Antibody variants against alpha-ribazole phosphatase

Target, alpha-ribazole phosphatase from Saccharospirillum: MLRHGSPRESGFCYGHSDPILVEEPSQTAQRVHSKLAPWQRLFTSPSPRCAELAFTLDSNAERVSALRELNFGDWEGLPWDAVDRTSLDSWAQAPLDYPIPGGESGRELFRRVAEWAQTVQLGEHDLIIAHAGSLRALAAILLKCSFDDCWQWPLAYATPVRLNPNTAGFVS

Starting antibody Fv (heavy chain H: and light chain L:, each numbered sequentially): VH: QVQLVQSGAEVKKPGASVKVSCKASGYTNIFTDTHWVRQAPGQGLEWMGRIHFFFGFTKYAPRLQDRVTMTRDTSTSTVYMELSSLRSEDTAVYYCARDDETIMAYWGQGTTVTVSS VL: DVVMTQSPLSLPVTLGQPASISCKSSQSLDAFLGGTALNWFQQRPGQSPRRLIYEVSNRDSGVPDRFSGSGSGTDFTLKISRVEAEDVGVYYCMQAVSFPPTFGQGTRLEIK

The two are predicted to dock like this:
């Protein structure tokens, strides 16, 4: 799994909105290519920050709408400290079930990722380029771990991570 | 710039508890862990545990898990570490260290806790 | 727990000369893809630790290019190509590959 490159402006809520990145996707691709294991299939979020990186690595990359980041709805583009505190606290206490205003719940994200993962039947030669939220959801589904276990797993920008079912405890 | 400012030095008796605070300022990714690391006089560094700032998920070093509690207050950007049933060997400088995209990128100034009878 | 063993524990160095610090883990720190979570910290006298190197070889912002990290498996090295007076302090390696995270015992670098 590979998370897209760093946004130029940090501390903002980026779901379906697309920020300017610190590094051009073509430069990110050149830098990370040697760190990637060979792949047969490349799946990417259709968001430009993911898709541009993916198509630079592989012209046969497939866009997957299920891999989009959580839709933050009314929070999109706001700095996190500008989001209503009561709404943020509600989300923090129930991240799976709280429906973000104008957006989606964590459970809706998990559902769309789970349905896609079951259909495609992912294996060791698949590369996924997406976002922190959708990649953590995918990891939780594939490793059969809890939401909080997968949140503690570090997922740095433009840094490849390999999922291994035999080391599920290693990832935690 | 991210800054971590910790609460002041503490002197405690054996059997008491101590609660140290760590306040973050600057643009910070709120979806990151804060770690606590301690250093006894003349000794190396010991990892104590971590807390996810936004969700509050915790993991503690197995050796300390019965005595350590970590909490956070999102409204004040503050993380707390409480160590109970203090012993003289708990005399140390206690550091908070916060992840950015990678582990322990930012460190607080340290808080000296002295446990003496 | 993964034991991290540093050598030497005391490292007197002449200004301008190279220095090398070894860190050996009790089990392999190899990761599948991406970086091995092996990090190096510097603690100057009277100060908090500062991260120098993350994921074996990546320098933090503001860390001079005379610092470099390398290694794989169980054997890791921090090198300083030309020691300066400001480099005095204790250096720690740390692994975060296997829970719990663990530090080496530290290497004290001093100027002769």
């Amino acid at each position: 799994m590979l998370r897209h490159g760093s946004p130029r402006e940090s501390g903002f809520c980026y779901g379906h909105s697309d920020p300017i990145l610190v590094e051009e996707p073509s430069q990110t691709a050149q830098r990370v290519h040697s760190k990637l294991a060979p792949w047969q299939r490349l799946f990417t979020s259709p968001s430009p920050r993911c898709a541009e990186l993916a198509f630079t690595l592989d012209s046969n990359a497939e866009r997957v709408s299920a891999l989009r980041e959580l839709n933050f709805g009314d929070w999109e583009g706001l700095p996190w400290d500008a989001v209503d505190r009561t709404s943020l606290d509600s989300w923090a206490q129930a991240p799976l079930d709280y429906p973000i205003p104008g957006g989606e719940s964590g459970r809706e994200l998990f559902r769309r990722v789970a349905e896609w993962a079951q259909t495609v039947q992912l294996g060791e030669h698949d590369l996924i380029i997406a976002h922190a939220g959708s990649l953590r959801a995918l990891a939780a589904i594939l490793l059969k771990c809890s939401f909080d276990d997968c949140w503690q797993w570090p997922l740095a920008y433009a840094t490849p991570v390999r999922l291994n079912p035999n080391t599920a405890g290693f990832v935690s | 710039q991210v800054q971590l400012v910790q609460s002041g030095a503490e002197v405690k008796k054996p059997g008491a508890s101590v609660k140290v605070s760590c306040k973050a300022s600057g643009y910070t990714n709120i979806f990151t862990d804060t770690h606590w690391v301690r250093q006894a006089p003349g000794q190396g560094l010991e990892w104590m545990g971590r807390i996810h700032f936004f969700f509050g998920f915790t993991k503690y070093a197995p050796r300390l898990q019965d005595r350590v509690t970590m909490t956070r207050d999102t409204s004040t950007s503050t993380v707390y570490m409480e160590l109970s049933s203090l012993r003289s060997e708990d005399t140390a400088v206690y550091y908070c260290a916060r992840d950015d995209e990678t582990i322990m990128a930012y460190w607080g100034q340290g808080t000296t806790v002295t446990v003496s009878s | 727990d993964v034991v991290m063993t540093q050598s030497p524990l005391s490292l007197p160095v002449t200004l301008g000369q190279p220095a090398s610090i070894s860190c050996k883990s009790s089990q392999s720190l190899d990761a599948f893809l991406g970086g091995t979570a092996l990090n190096w910290f510097q603690q100057r006298p009277g100060q908090s630790p500062r991260r120098l190197i993350y994921e074996v070889s990546n320098r933090d912002s503001g860390v001079p290019d005379r610092f470099s990290g390398s290694g794989s498996g169980t054997d890791f090295t921090l090198k300083i190509s030309r020691v300066e007076a400001e480099d005095v302090g204790v250096y720690y390696c740390m692994q975060a590959v296997s829970f719990p995270p663990t530090f080496g015992q530290g290497t004290r670098l001093e100027i002769k």

All structures and changes in binding described here are computational predictions, not laboratory measurements.

1. What does F to W at position H:55, in CDR-H2, do to the starting design? Result: Predicted binding is reduced. Tryptophan keeps the position aromatic while adding bulk, but neither antibody can be placed reliably on the target, so contacts cannot explain the difference. The starting sequence remains the working design.

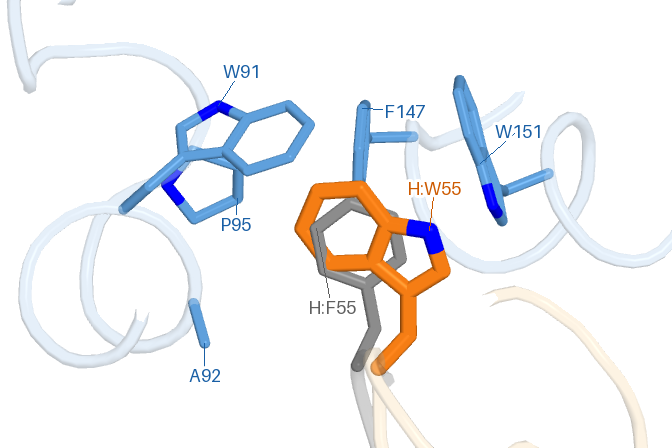
F to W at H:55, with the old side chain in gray, the new one in orange and target W91, A92, P95, F147 and W151 in blue. These views use one predicted model apiece and draw its polar contacts as dashes; only those that persist from model to model count as bonds in the text.

2. How does the same mutation fare next door, F to W at position H:54? Result: It is predicted to be deleterious. The binding arrangement is still uncertain, leaving no structural explanation for why the larger ring does worse. H:F54 stays.

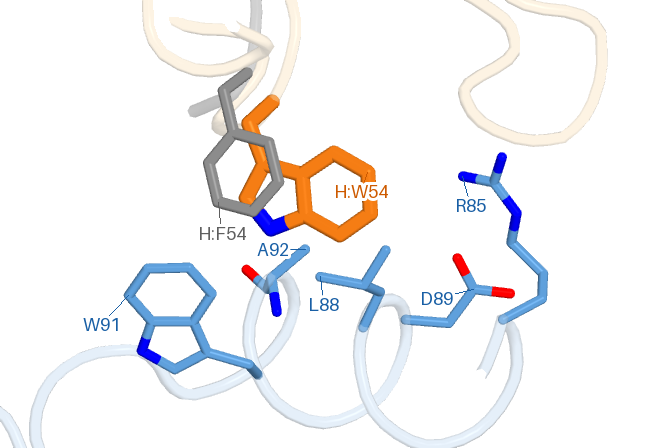
F to W at H:54, with target R85, L88, D89, W91 and A92.

3. What follows from I to W at position H:30, in CDR-H1? Result: Predicted binding is improved. With isoleucine the antibody has no reliable placement, whereas H:W30 rests against target W80, D81, R85 and L88. The broad indole ring probably covers this helical surface better than a short, branched side chain can. This mutant becomes the working design.

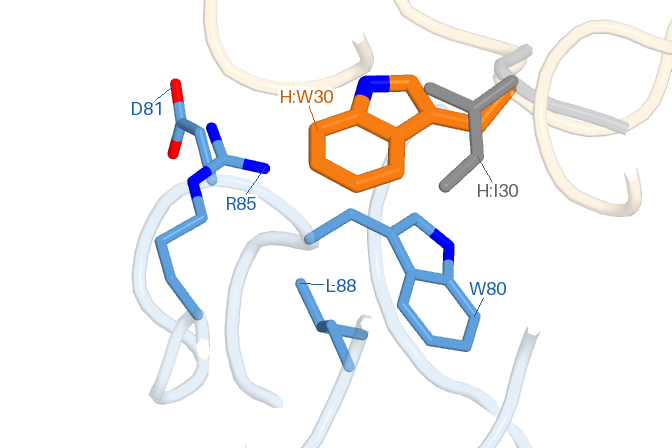
I to W at H:30, with target W80, D81, R85 and L88.

4. What is the effect of F to H at position H:31, also in CDR-H1? Result: The mutation is predicted to be strongly deleterious. H:F31 sits against three target tryptophans, W80, W91 and W151, and with histidine the complex is no longer well defined. A smaller, more polar ring seems a poor partner for this aromatic cluster. H:F31 is kept.

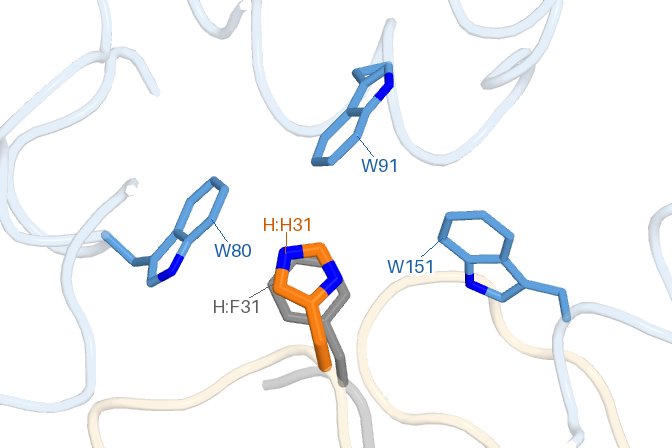
F to H at H:31, with target W80, W91 and W151.

5. What about F to Y at position H:31? Result: Predicted binding is sharply reduced. Tyrosine adds only a hydroxyl to the ring that meets the three tryptophans, yet the antibody's placement becomes uncertain. Together with the histidine mutant, this suggests a snug site that tolerates little polarity. The working design retains phenylalanine.

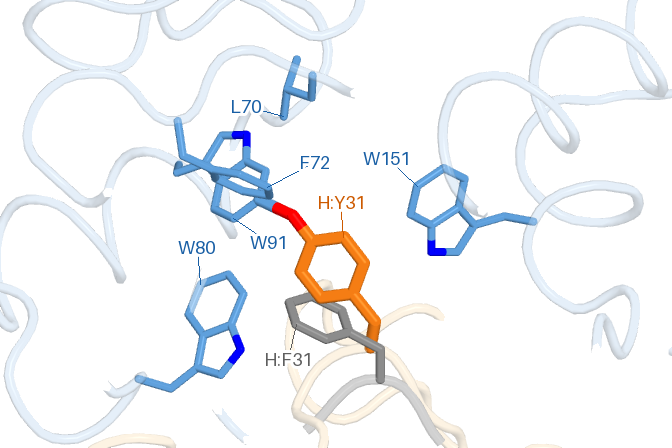
F to Y at H:31, with target L70, F72, W80, W91 and W151.

6. How does the design respond to K to L at position H:59, in CDR-H2? Result: Predicted binding is reduced. Lysine lightly contacts target D149 and Q152, while leucine only grazes Q152. Elsewhere, H:F31 loses its packing with target W151, and H:R50 its hydrogen bond to Q152. Removing a positive charge near an aspartate may unsettle the surrounding interface, and H:K59 stays.

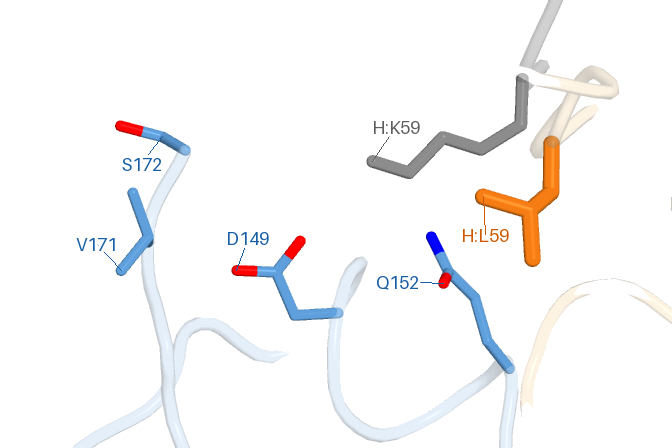
K to L at H:59, with target D149, Q152, V171 and S172.

7. What happens with A to L at position L:96, in CDR-L3? Result: The mutation is predicted to be neutral. Alanine just reaches target F170, leucine makes no consistent contact, and H:E101 loses its packing with target A156. The added hydrophobic bulk apparently finds nothing to cover and is not carried forward.

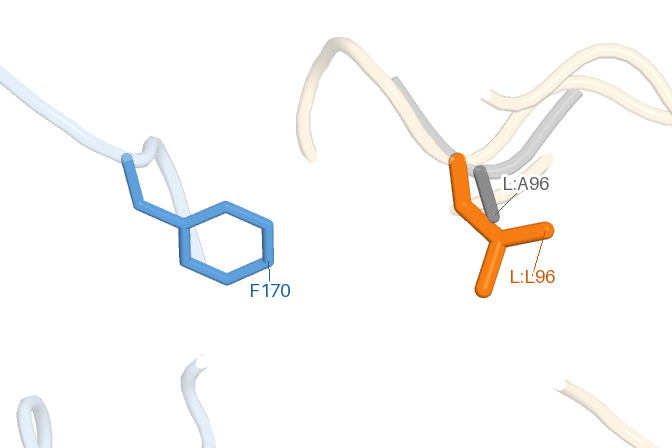
A to L at L:96, with target F170.

8. How does F to Q at position L:32, in CDR-L1, fare? Result: It is predicted to be beneficial. Phenylalanine lies against target T167. Glutamine contacts both T167 and A168, and its backbone hydrogen-bonds to that of target N164. L:L33 also gains packing with target V161, although H:E101 loses contact with target Y157. A flexible, polar side chain may let the two loops settle together more closely. The mutation joins the working design.

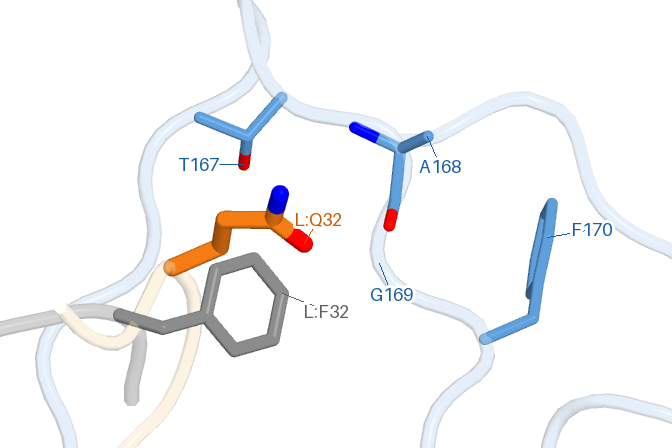
F to Q at L:32, with target T167, A168, G169 and F170.

9. What does G to S at position L:34, in the same loop, do? Result: Predicted binding is reduced. Glycine skims target V161 and R162, and serine adds only a marginal contact with P160. These contacts do not explain the loss, though the loop may need glycine's backbone freedom. L:G34 is retained.

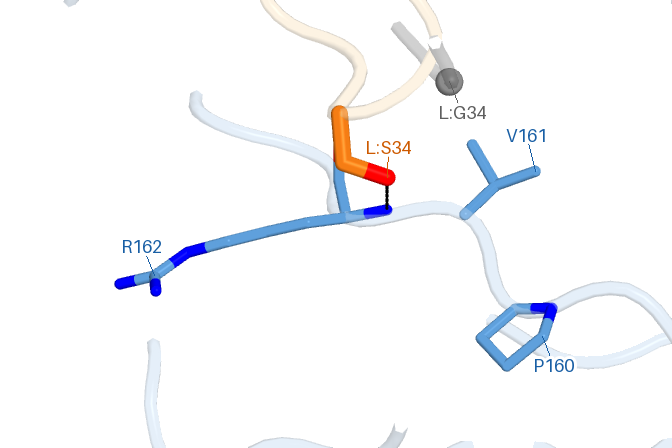
G to S at L:34, with target P160, V161 and R162.

10. What is the effect of W to V at position H:30? Result: Predicted binding is greatly reduced. In the working design, tryptophan spans target W80, D81 and L88, and with valine no dependable arrangement emerges. Valine and isoleucine both do worse here, suggesting that hydrophobicity alone is insufficient and that a large, flat surface matters. H:W30 stays.

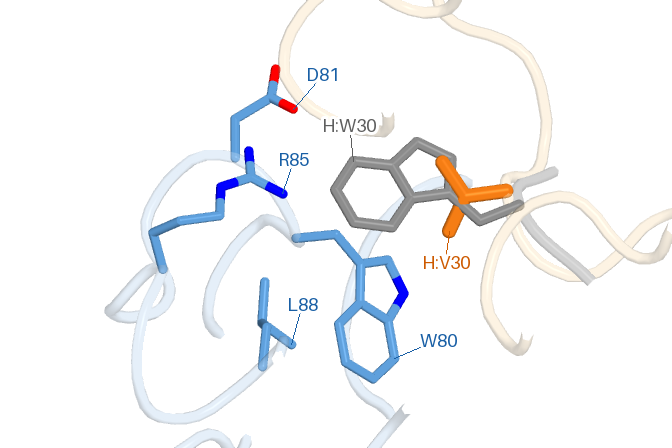
W to V at H:30, with target W80, D81, R85 and L88.

11. What follows from V to F at position L:97, in CDR-L3? Result: The mutation is predicted to be deleterious. Valine brushes target V171, whereas phenylalanine makes glancing contacts with T167, G169 and F170. L:Q32 gains a hydrogen bond to the backbone of target N164, but H:E101 loses its packing with target A156. The rigid ring may add bulk without seating firmly. Valine is kept.

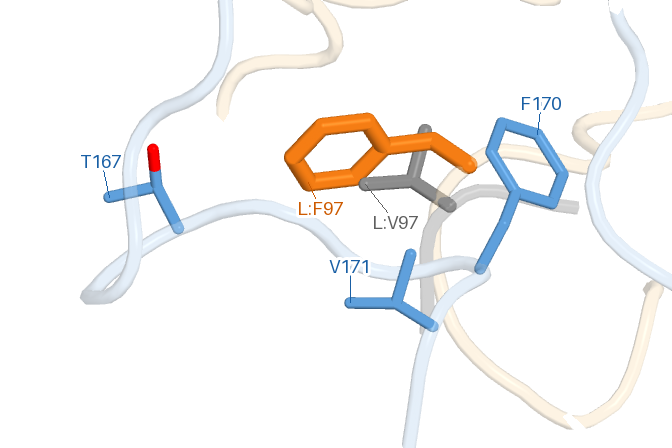
V to F at L:97, with target T167, F170 and V171.

12. How does the design respond to D to H at position H:33, in CDR-H1? Result: Predicted binding is improved. Aspartate makes only slight contact with target Q152, while histidine lies against target W151. A ring probably suits this aromatic neighbor better than a carboxylate, which is costly to shield from water. This mutant becomes the working design.

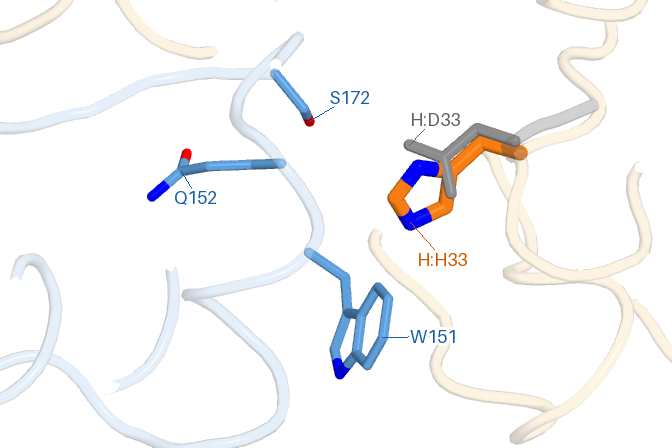
D to H at H:33, with target W151, Q152 and S172.

13. What happens with V to M at position L:97? Result: Predicted binding is essentially unchanged. Methionine replaces faint contacts with target G169, F170 and V171 with firmer packing against F170. L:Q32 gains contacts with target L143 and N164, and the L:A96 backbone hydrogen-bonds to target S172. However, H:R50 loses packing with S172, as does L:L33 with F170. Gains and losses appear to cancel, and valine stays.

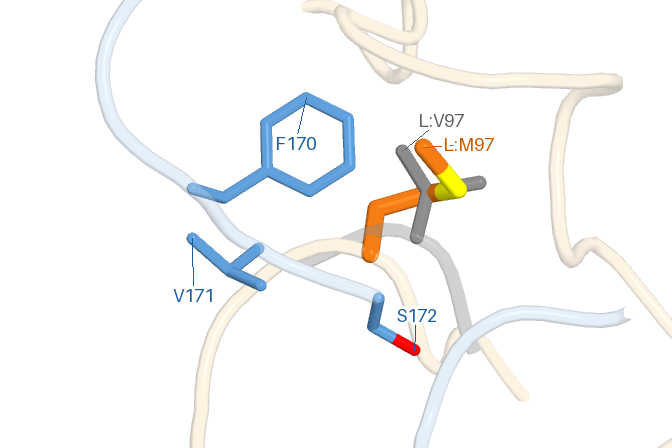
V to M at L:97, with target F170, V171 and S172.

14. What does E to Y at position L:55, in CDR-L2, do? Result: It is predicted to be neutral. Glutamate scarcely reaches target P154, while tyrosine rests against it, a common pairing of aromatic ring and proline. That gain may be offset by lost packing between H:R50 and target S172 and between L:L33 and target F170. The mutation is not adopted.

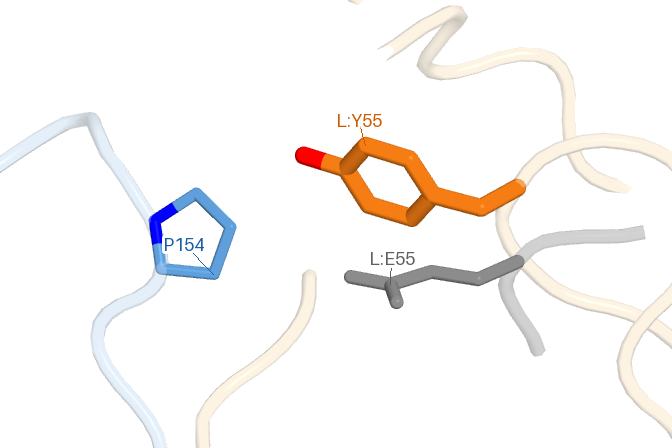
E to Y at L:55, with target P154.

15. How does L to K at position L:33, in CDR-L1, fare? Result: The mutation is predicted to be strongly deleterious. Leucine nestles among target W153, V161, L163 and F170. Lysine instead lies along F170, V171 and S172, and the backbone hydrogen bond between L:G34 and target R162 disappears. The hydrophobic patch likely disfavors a charge, shifting the loop. L:L33 is kept.

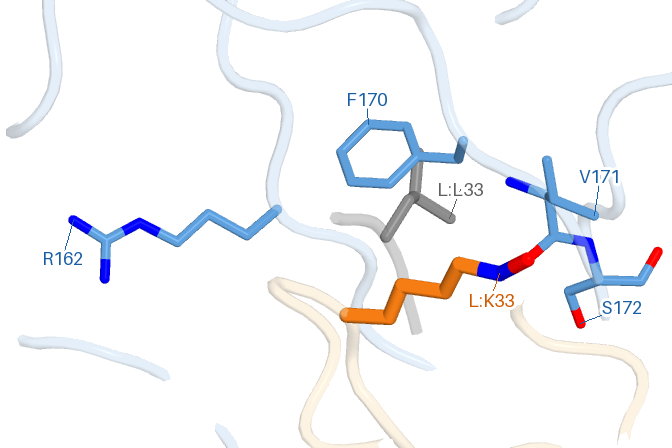
L to K at L:33, with the old binder overlaid on the new pose and target R162, F170, V171 and S172 shown.

The best design of the series is mutant 12, which combines I to W at H:30, D to H at H:33 and F to Q at L:32. Its predicted binding is much improved over the start, and its interface is modelled with moderate confidence.

Final sequence: VH: QVQLVQSGAEVKKPGASVKVSCKASGYTNWFTHTHWVRQAPGQGLEWMGRIHFFFGFTKYAPRLQDRVTMTRDTSTSTVYMELSSLRSEDTAVYYCARDDETIMAYWGQGTTVTVSS VL: DVVMTQSPLSLPVTLGQPASISCKSSQSLDAQLGGTALNWFQQRPGQSPRRLIYEVSNRDSGVPDRFSGSGSGTDFTLKISRVEAEDVGVYYCMQAVSFPPTFGQGTRLEIK

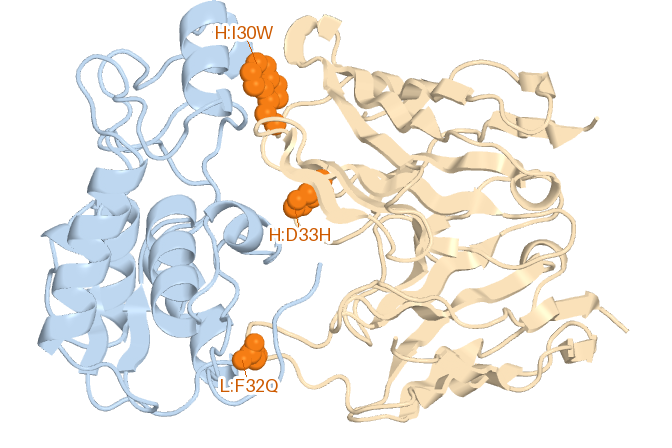
The whole final complex, with the target in pale blue, the binder in pale orange and side chains that differ from the start as orange spheres.

The predictions favor a heavy chain that presents rings to the target's helices around W80, L88, W91 and W151: tryptophan at H:30, phenylalanine at H:31 and histidine at H:33. H:H52, H:F54, H:F55 and H:F57 extend this aromatic surface. Polar contacts complement it in the final model, where H:K59 and H:E101 form salt bridges with target D149 and R3, respectively, and H:R50 and H:T74 hydrogen-bond to target S172 and R85. Against the target's C-terminal loop, the predictions favor glutamine at L:32, hydrophobic leucine at L:33 and glycine at L:34, whose backbone pairs with target R162.

They weigh most heavily against a small side chain at H:30, a polar ring at H:31 and lysine at L:33. They also disfavor leucine at H:59, serine at L:34, phenylalanine at L:97 and, at least in the starting design, tryptophan at H:54 or H:55. Extra packing at L:55 or L:97 brings no predicted gain when contacts elsewhere are lost.